# Mutating a minibinder against a VOC domain-containing protein

Target, a VOC domain-containing protein: MKITRLDHLVITTKDISKSLYFYTNILGMELDENLFNEKKRYAVKFGNSKINIHVRAGEFQPAAKNPTIGSGDLCFIVDGDINNIKKEVESKGITIEEGVVKRTGALGPIDSIYLRDPDENLIEISTYNIDVAIKD

Starting minibinder: QFSEEERALLESFSADVLAMLEAIAKNPASMSRYIEIFEHQVEELEEELGEPDGEDEDEDEEDAEEAREELAEARQMLALLQRLKERRQQRQQ

The two are predicted to dock like this:
Amino acid sequence: MKITRLDHLVITTKDISKSLYFYTNILGMELDENLFNEKKRYAVKFGNSKINIHVRAGEFQPAAKNPTIGSGDLCFIVDGDINNIKKEVESKGITIEEGVVKRTGALGPIDSIYLRDPDENLIEISTYNIDVAIKD
Amino acid sequence: QFSEEERALLESFSADVLAMLEAIAKNPASMSRYIEIFEHQVEELEEELGEPDGEDEDEDEEDAEEAREELAEARQMLALLQRLKERRQQRQQ
Repeated sequence: MKITRLDHLVITTKDISKSLYFYTNILGMELDENLFNEKKRYAVKFGNSKINIHVRAGEFQPAAKNPTIGSGDLCFIVDGDINNIKKEVESKGITIEEGVVKRTGALGPIDSIYLRDPDENLIEISTYNIDVAIKD
Repeated sequence: QFSEEERALLESFSADVLAMLEAIAKNPASMSRYIEIFEHQVEELEEELGEPDGEDEDEDEEDAEEAREELAEARQMLALLQRLKERRQQRQQ
């Protein structure tokens, strides 16, 4: 067996409208409208992945043993200039808890900012440093 | 113009919640989507809290209290979005 990617993850929220607003309007993810229309469940999509958002701990089984509000610590990769991304997020009323700072991602060095979602999950937004040969 | 009930509803929200609801209301498709989401959330919470299936008193009391708070907040947000949608429709006439 060889795992190739993370297809989706689950978070549990105390406030679905604030959570959906954050992931769609603040972070630019796409609401899975078909899922809501067909099953009355919530998900947001980005790239080739999604986040399923539960409104009650364990509402769908099987579930995480202890789906705890605010236990998320997630890193999302974006394209673009991290300094411009920071300004964009701040212009939407989000406090940047830390950043821009240098970190190490799965594929090498990244530049990161940190913020909180409505459930106090830690959200890291990062860009990979493409080879310095591009800039000097 | 706002009724006394509408003014009380507007005053019940924090500035952050009002800003969110105003951003949602700027796009008619977004507003309609959130109204449907809140309607569904309210229905589920009402079924969970109003049924006669006999809740467990110990841990379920904390869960029931959280659900009541969420229901109250969802009802308030839904009511505001519905009134904003009605005002938009009146302005288009």

Every structure and binding effect described here was computed, not measured.

## Trial 1: asparagine 27 to serine, arginine 33 to methionine

The binder's Asn27 sat in a loop without lasting target contact, while Arg33, on helix 3, lay against the target's Leu31 and formed a salt bridge with its Glu33. The pair of mutations was predicted to be neutral, and the starting design remained the running best. Ser27 stayed clear, and Met33 packed against the target's Leu31, Glu33 and Phe36, perhaps offsetting the lost bridge.

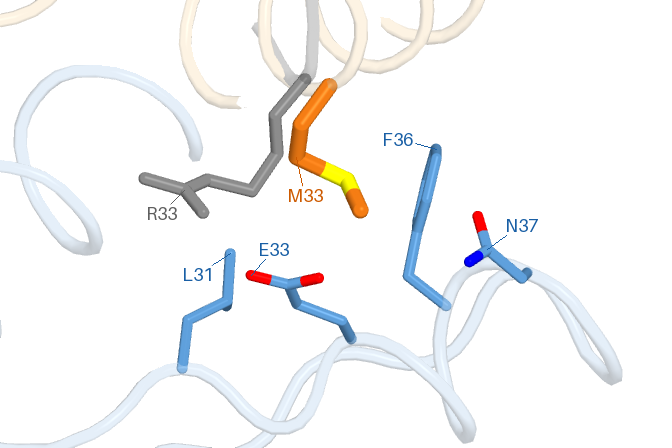
Arginine 33 (old, gray) to methionine (new, orange), with the target's Leu31, Glu33, Phe36 and Asn37 in blue. Each close-up shows one of several predicted models, with close polar atoms joined by dashes; only those that persist from model to model count as bonds in the text.

## Trial 2: tyrosine 34 to lysine, glutamate 36 to alanine

On helix 3, Tyr34 rested on the target's Leu20 and Tyr21 and hydrogen-bonded to the latter's backbone; Glu36 only grazed the target's Phe36 and Asn37. The variant ranked lower and could not be placed reliably on the target. Swapping a ring for a charge on a hydrophobic patch was the likelier cause, though the mutations were not separated.

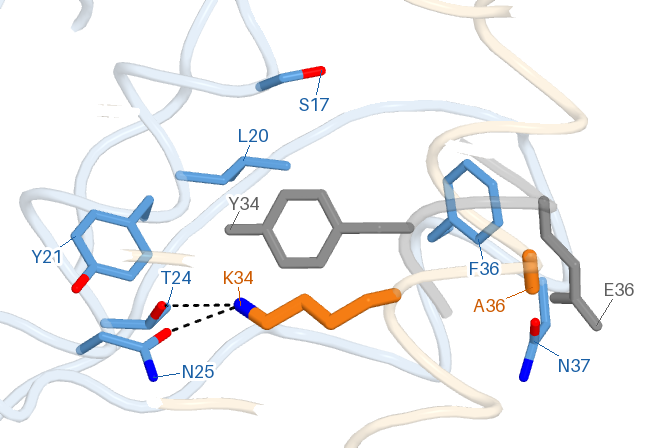
Tyrosine 34 to lysine and glutamate 36 to alanine, near the target's Leu20, Tyr21 and Phe36.

## Trial 3: tyrosine 34 to phenylalanine

This mutation removed only the hydroxyl from the ring lying on the target's Leu20 and Tyr21. It was predicted to boost binding and became the running best. Phe34 kept the packing without the backbone hydrogen bond, suggesting that the ring mattered and the hydroxyl did not repay the cost of shedding water.

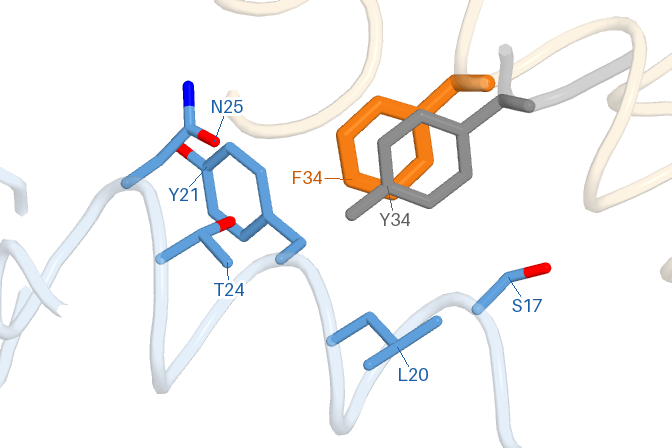
Tyrosine 34 to phenylalanine, beside the target's Leu20 and Tyr21.

## Trial 4: isoleucine 37 to valine, glutamate 73 to tryptophan

Ile37, on helix 3, touched the target's Ser17, Leu20 and Phe36. Glu73, on helix 4, formed a salt bridge with the target's Lys18, close to the like-charged Asp15. Together the mutations ranked worse. Val37 kept the same partners, Trp73 lay against Asp15 and Lys18, and the binder's Glu70 now sat near Asp15. The lost bridge, the smaller valine or that new repulsion could have been responsible.

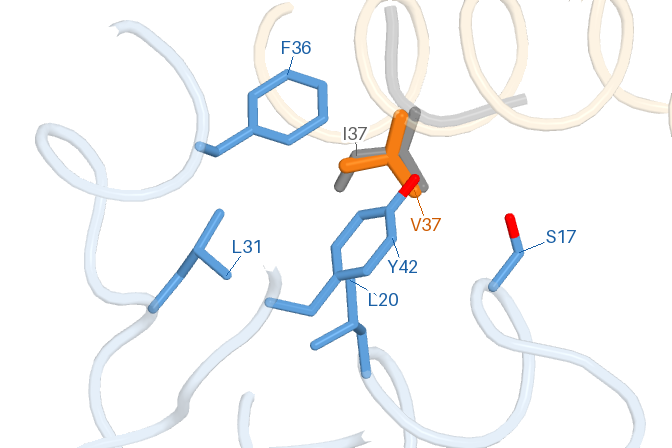
Isoleucine 37 to valine, with the target's Ser17, Leu20 and Phe36.

## Trial 5: phenylalanine 34 to leucine, glutamate 36 to lysine

Phe34 covered the target's Leu20 and Tyr21, and Glu36 leaned on the target's Phe36. This variant ranked far lower, with no dependable binding pose. Leucine may have been a poor substitute for a flat aromatic ring, but the charge reversal at position 36 could also have contributed.

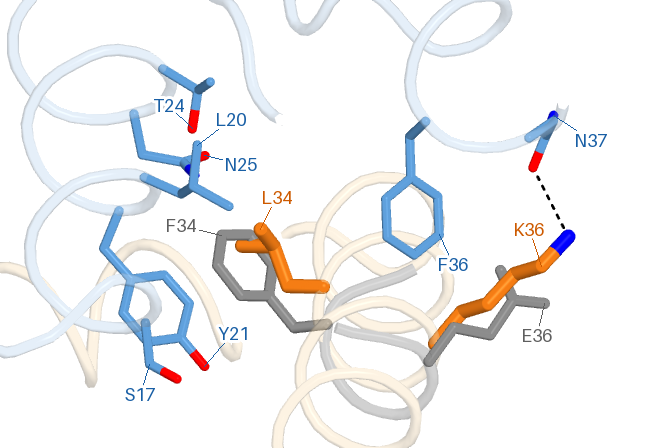
Phenylalanine 34 to leucine and glutamate 36 to lysine, near the target's Leu20, Tyr21 and Phe36.

## Trial 6: glutamate 48 to aspartate

Glu48, on helix 3, made a salt bridge with the target's Arg56. Shortening it left the ranking about level, and the running best stood. Asp48 still reached Arg56, so either acid seemed to serve.

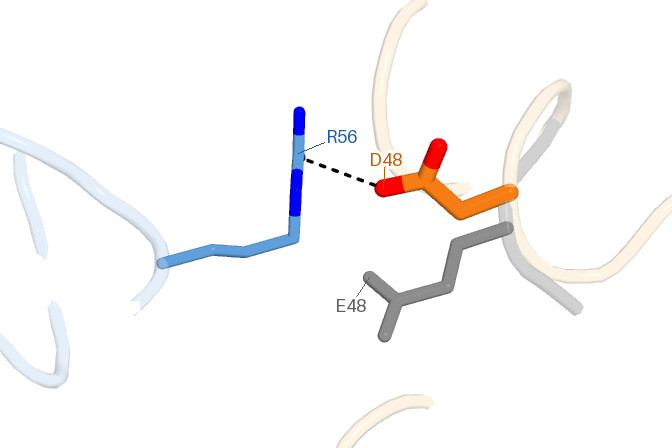
Glutamate 48 to aspartate, with the target's Arg56.

## Trial 7: glutamate 73 to alanine

This mutation took away the carboxylate that paired with the target's Lys18 and sat near its Asp15. It was predicted to be deleterious, and the binder's placement became uncertain. As with the tryptophan variant, the result suggested that the salt bridge was worth more than relief from the neighboring negative charge.

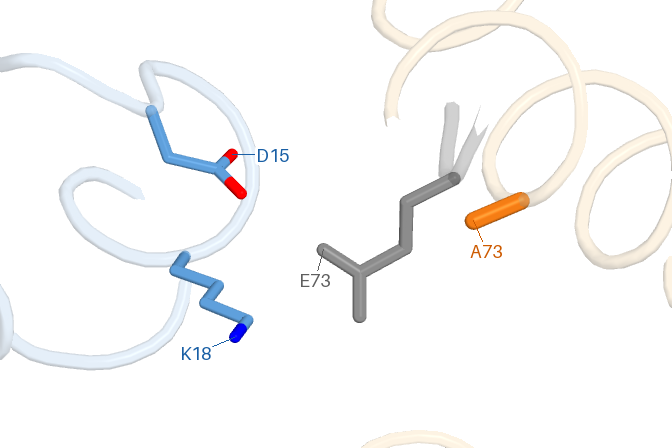
Glutamate 73 to alanine, with the target's Asp15 and Lys18.

## Trial 8: arginine 33 to glutamate, isoleucine 37 to valine

Arg33 touched the target's Leu31 and paired with its Glu33, while Ile37 met the target's Ser17, Leu20 and Phe36. The combination ranked far worse, and no convincing pose emerged. An acid facing the target's Glu33 would plausibly turn attraction into repulsion. Valine, now present in two lower-ranked variants, may have added to the loss.

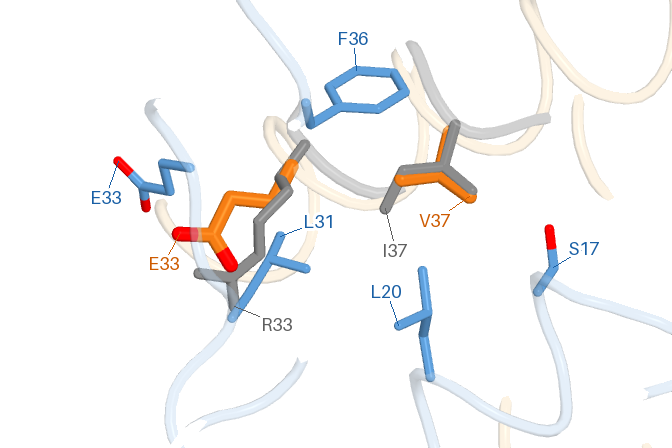
Arginine 33 to glutamate and isoleucine 37 to valine, with the target's Leu20, Leu31, Glu33 and Phe36.

## Trial 9: glutamine 41 to glutamate

In the running best, Gln41 on helix 3 hydrogen-bonded to the target's Asp15 and Ser17 and rested against Ile16. The mutation was predicted to diminish binding. Glu41 kept Ile16 but traded those bonds for packing and a hydrogen bond with the target's Tyr42. The binder's Phe34 also gained contact with Ser17, and Ile37 with Tyr42. These gains apparently fell short: glutamate cannot donate hydrogen bonds as an amide does, and its charge suits Asp15 poorly.

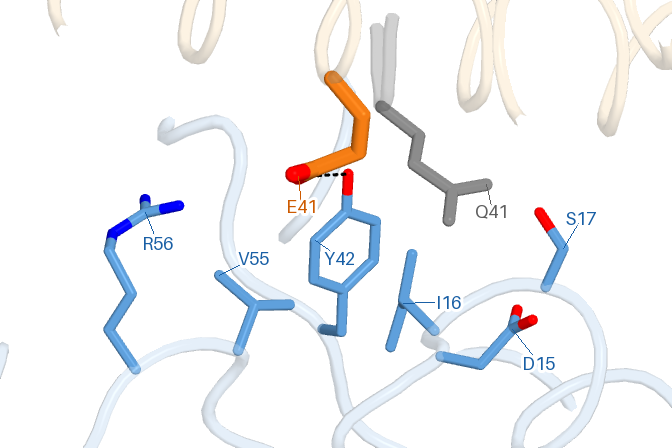
Glutamine 41 to glutamate, with the target's Asp15, Ile16, Ser17 and Tyr42.

## Trial 10: glutamate 36 to glycine

The binder's Glu36 lay against the target's Phe36. Removing its side chain was predicted to be neutral and was not carried forward. Gly36 hardly reached the ring, and the binder's Glu70 came near the target's Asp15. The glutamate thus looked dispensable, which cast more suspicion on position 34 in trials 2 and 5.

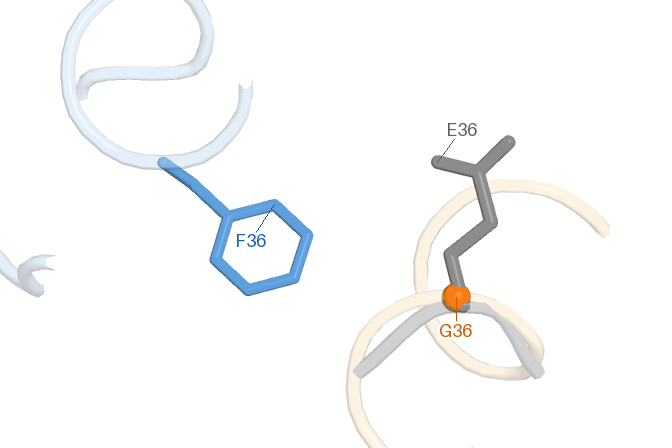
Glutamate 36 to glycine, beside the target's Phe36.

## Trial 11: methionine 77 to alanine

Met77, on helix 4, had no persistent contact with the target. The alanine variant ranked higher and became the running best. Ala77 made no steady contact either, but the binder's Arg33 now packed against the target's Phe36, and Glu70 against Asp15 despite their like charges. The helices may have settled differently, though the contacts did not clearly explain the gain.

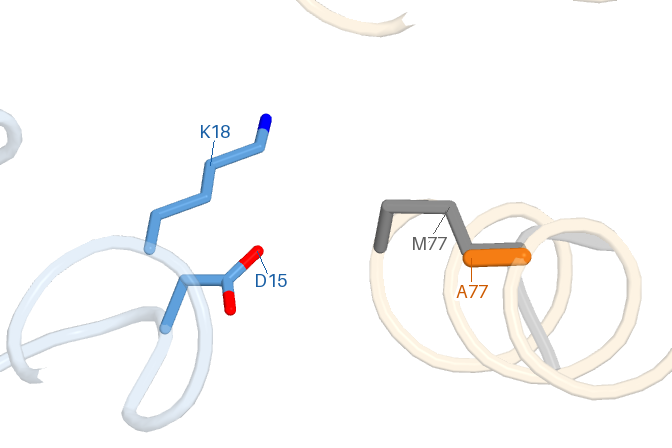
Methionine 77 to alanine, with the target's Asp15 and Lys18.

## Trial 12: alanine 19 to arginine, glutamate 70 to isoleucine

Ala19, on helix 2, just brushed the target's Tyr21, and Glu70, on helix 4, pressed against the like-charged Asp15. The pair was predicted to be beneficial, and both mutations joined the running best. Arg19 reached the target's Lys92 and Gly93, while Ile70 packed against its Lys14 and Asp15. The binder's Glu44 gained a hydrogen bond to the target's Tyr42, and Glu66 met Lys14. Broader contact and reduced repulsion probably helped, but neither mutation could be credited alone.

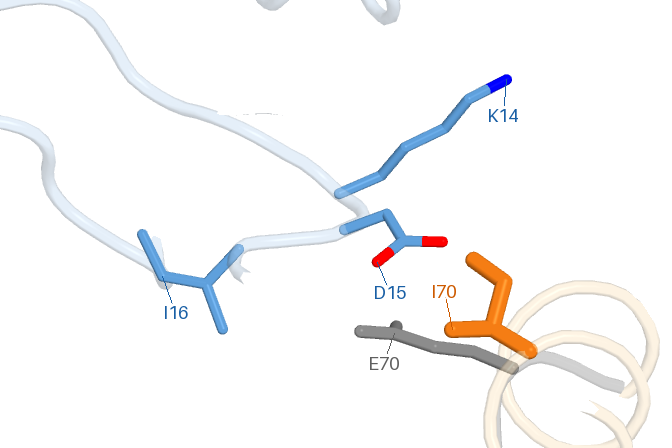
Glutamate 70 to isoleucine, with the target's Lys14, Asp15 and Ile16.

## Trial 13: arginine 33 to isoleucine, glycine 54 to alanine

By now Arg33 touched the target's Leu31 and Phe36, paired with its Glu33 and hydrogen-bonded to its Asn37. Gly54, in a loop, had no regular target partner. The ranking barely moved, so neither mutation was kept. Ala54 stayed clear, Ile33 packed against the target's Leu31, Glu33 and Phe36, and the binder's Glu44 lost its bond to Tyr42. As with methionine, hydrophobic contact seemed able to replace arginine's polar interactions.

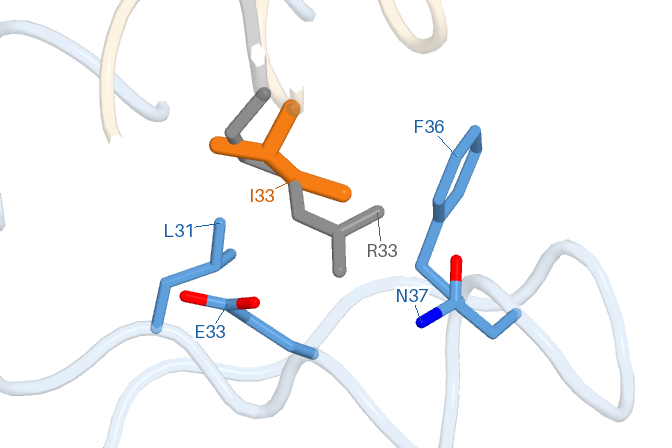
Arginine 33 to isoleucine, with the target's Leu31, Glu33, Phe36 and Asn37.

## Trial 14: methionine 20 to lysine, glutamate 36 to aspartate

Met20, on helix 2, lay across the target's Lys18 and Tyr21, and Glu36 touched the target's Phe36. This design ranked below the running best. Lys20 retained only Tyr21, and Asp36 scarcely met Phe36. The binder's Arg33 lost the target's Phe36 and Asn37, and His40 lost a hydrogen bond to Tyr42. Since glycine had been tolerated at 36, a positive charge beside the target's Lys18 was the likelier, unproven cause.

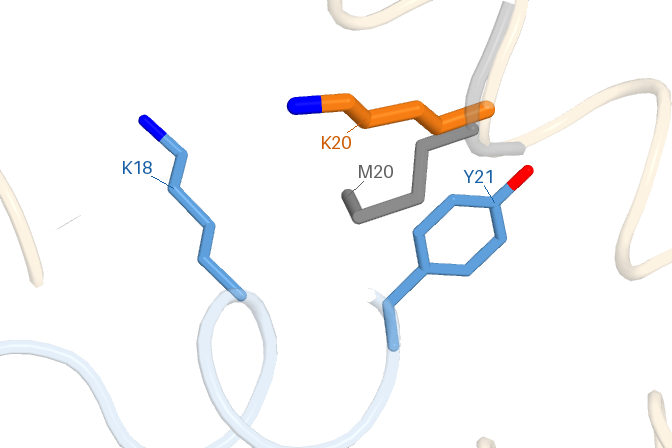
Methionine 20 to lysine, with the target's Lys18 and Tyr21.

## Trial 15: alanine 23 to aspartate

Ala23, on helix 2, sat against the target's Tyr21. Aspartate was predicted to be neutral, leaving the running best in place. It kept that packing and added hydrogen bonds to the target's Tyr21 and Asn25, which perhaps only repaid the cost of drawing a carboxylate out of water.

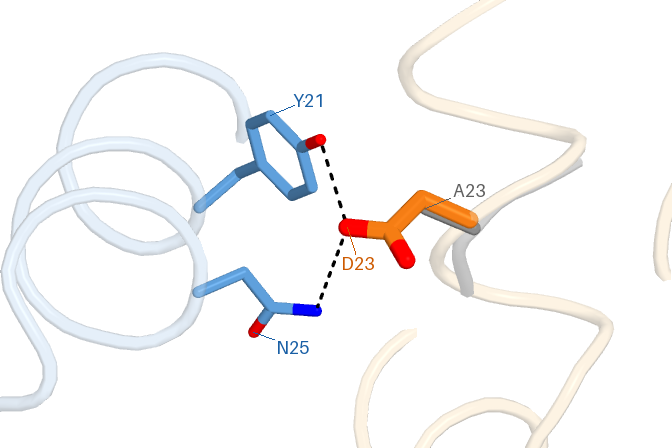
Alanine 23 to aspartate, with the target's Tyr21 and Asn25.

## Trial 16: alanine 29 to arginine, glutamate 48 to methionine

Both residues lay on helix 3, and neither steadily touched the target, Glu48 no longer holding its bridge to the target's Arg56. The variant ranked about the same and was not kept. Arg29 and Met48 also stayed off the target, which probably explained the lack of effect.

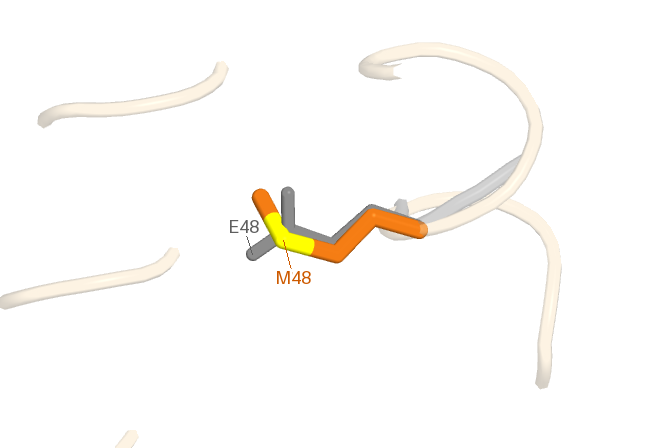
Glutamate 48 to methionine, with no target residue near enough to draw.

## The best design

The best design came from trial 12 and carried tyrosine 34 to phenylalanine, methionine 77 to alanine, alanine 19 to arginine and glutamate 70 to isoleucine. It ranked far higher than the start, with a confidently predicted interface.

Final sequence: QFSEEERALLESFSADVLRMLEAIAKNPASMSRFIEIFEHQVEELEEELGEPDGEDEDEDEEDAEEAREILAEARQALALLQRLKERRQQRQQ

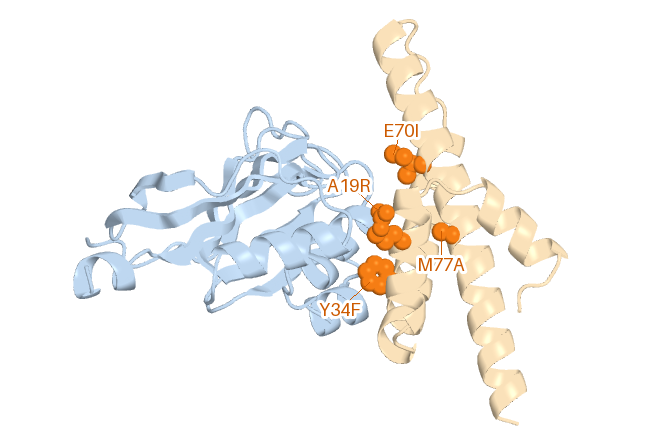
The final complex, with the target in pale blue, the binder in pale orange and side chains that differ from the start as orange spheres.

## What the predictions favor for this target

The predictions favored a hydrophobic center over the target's Leu20, Tyr21 and Phe36, covered by the binder's Met20, Ala23, Ile24, Phe34 and Ile37. Phenylalanine was the best residue tried at 34. Lysine or leucine there, lysine at 20 and valine at 37 appeared only in lower-ranked designs, though always with a second mutation.

Around that center, the predictions favored an amide at binder position 41 for the target's Asp15 and Ser17, and glutamate at 73 for its Lys18. Arginine at 19 with isoleucine at 70 was preferred as a pair, as was a small alanine at 77. Position 33 accepted arginine or a hydrophobic side chain, while 23, 36 and 48 showed some latitude.

The main things to avoid, by these predictions, were losing the ring at 34, removing the salt bridge at 73, and placing acids at 41 or probably 33 and 70, where they would face the target's own Asp15 or Glu33.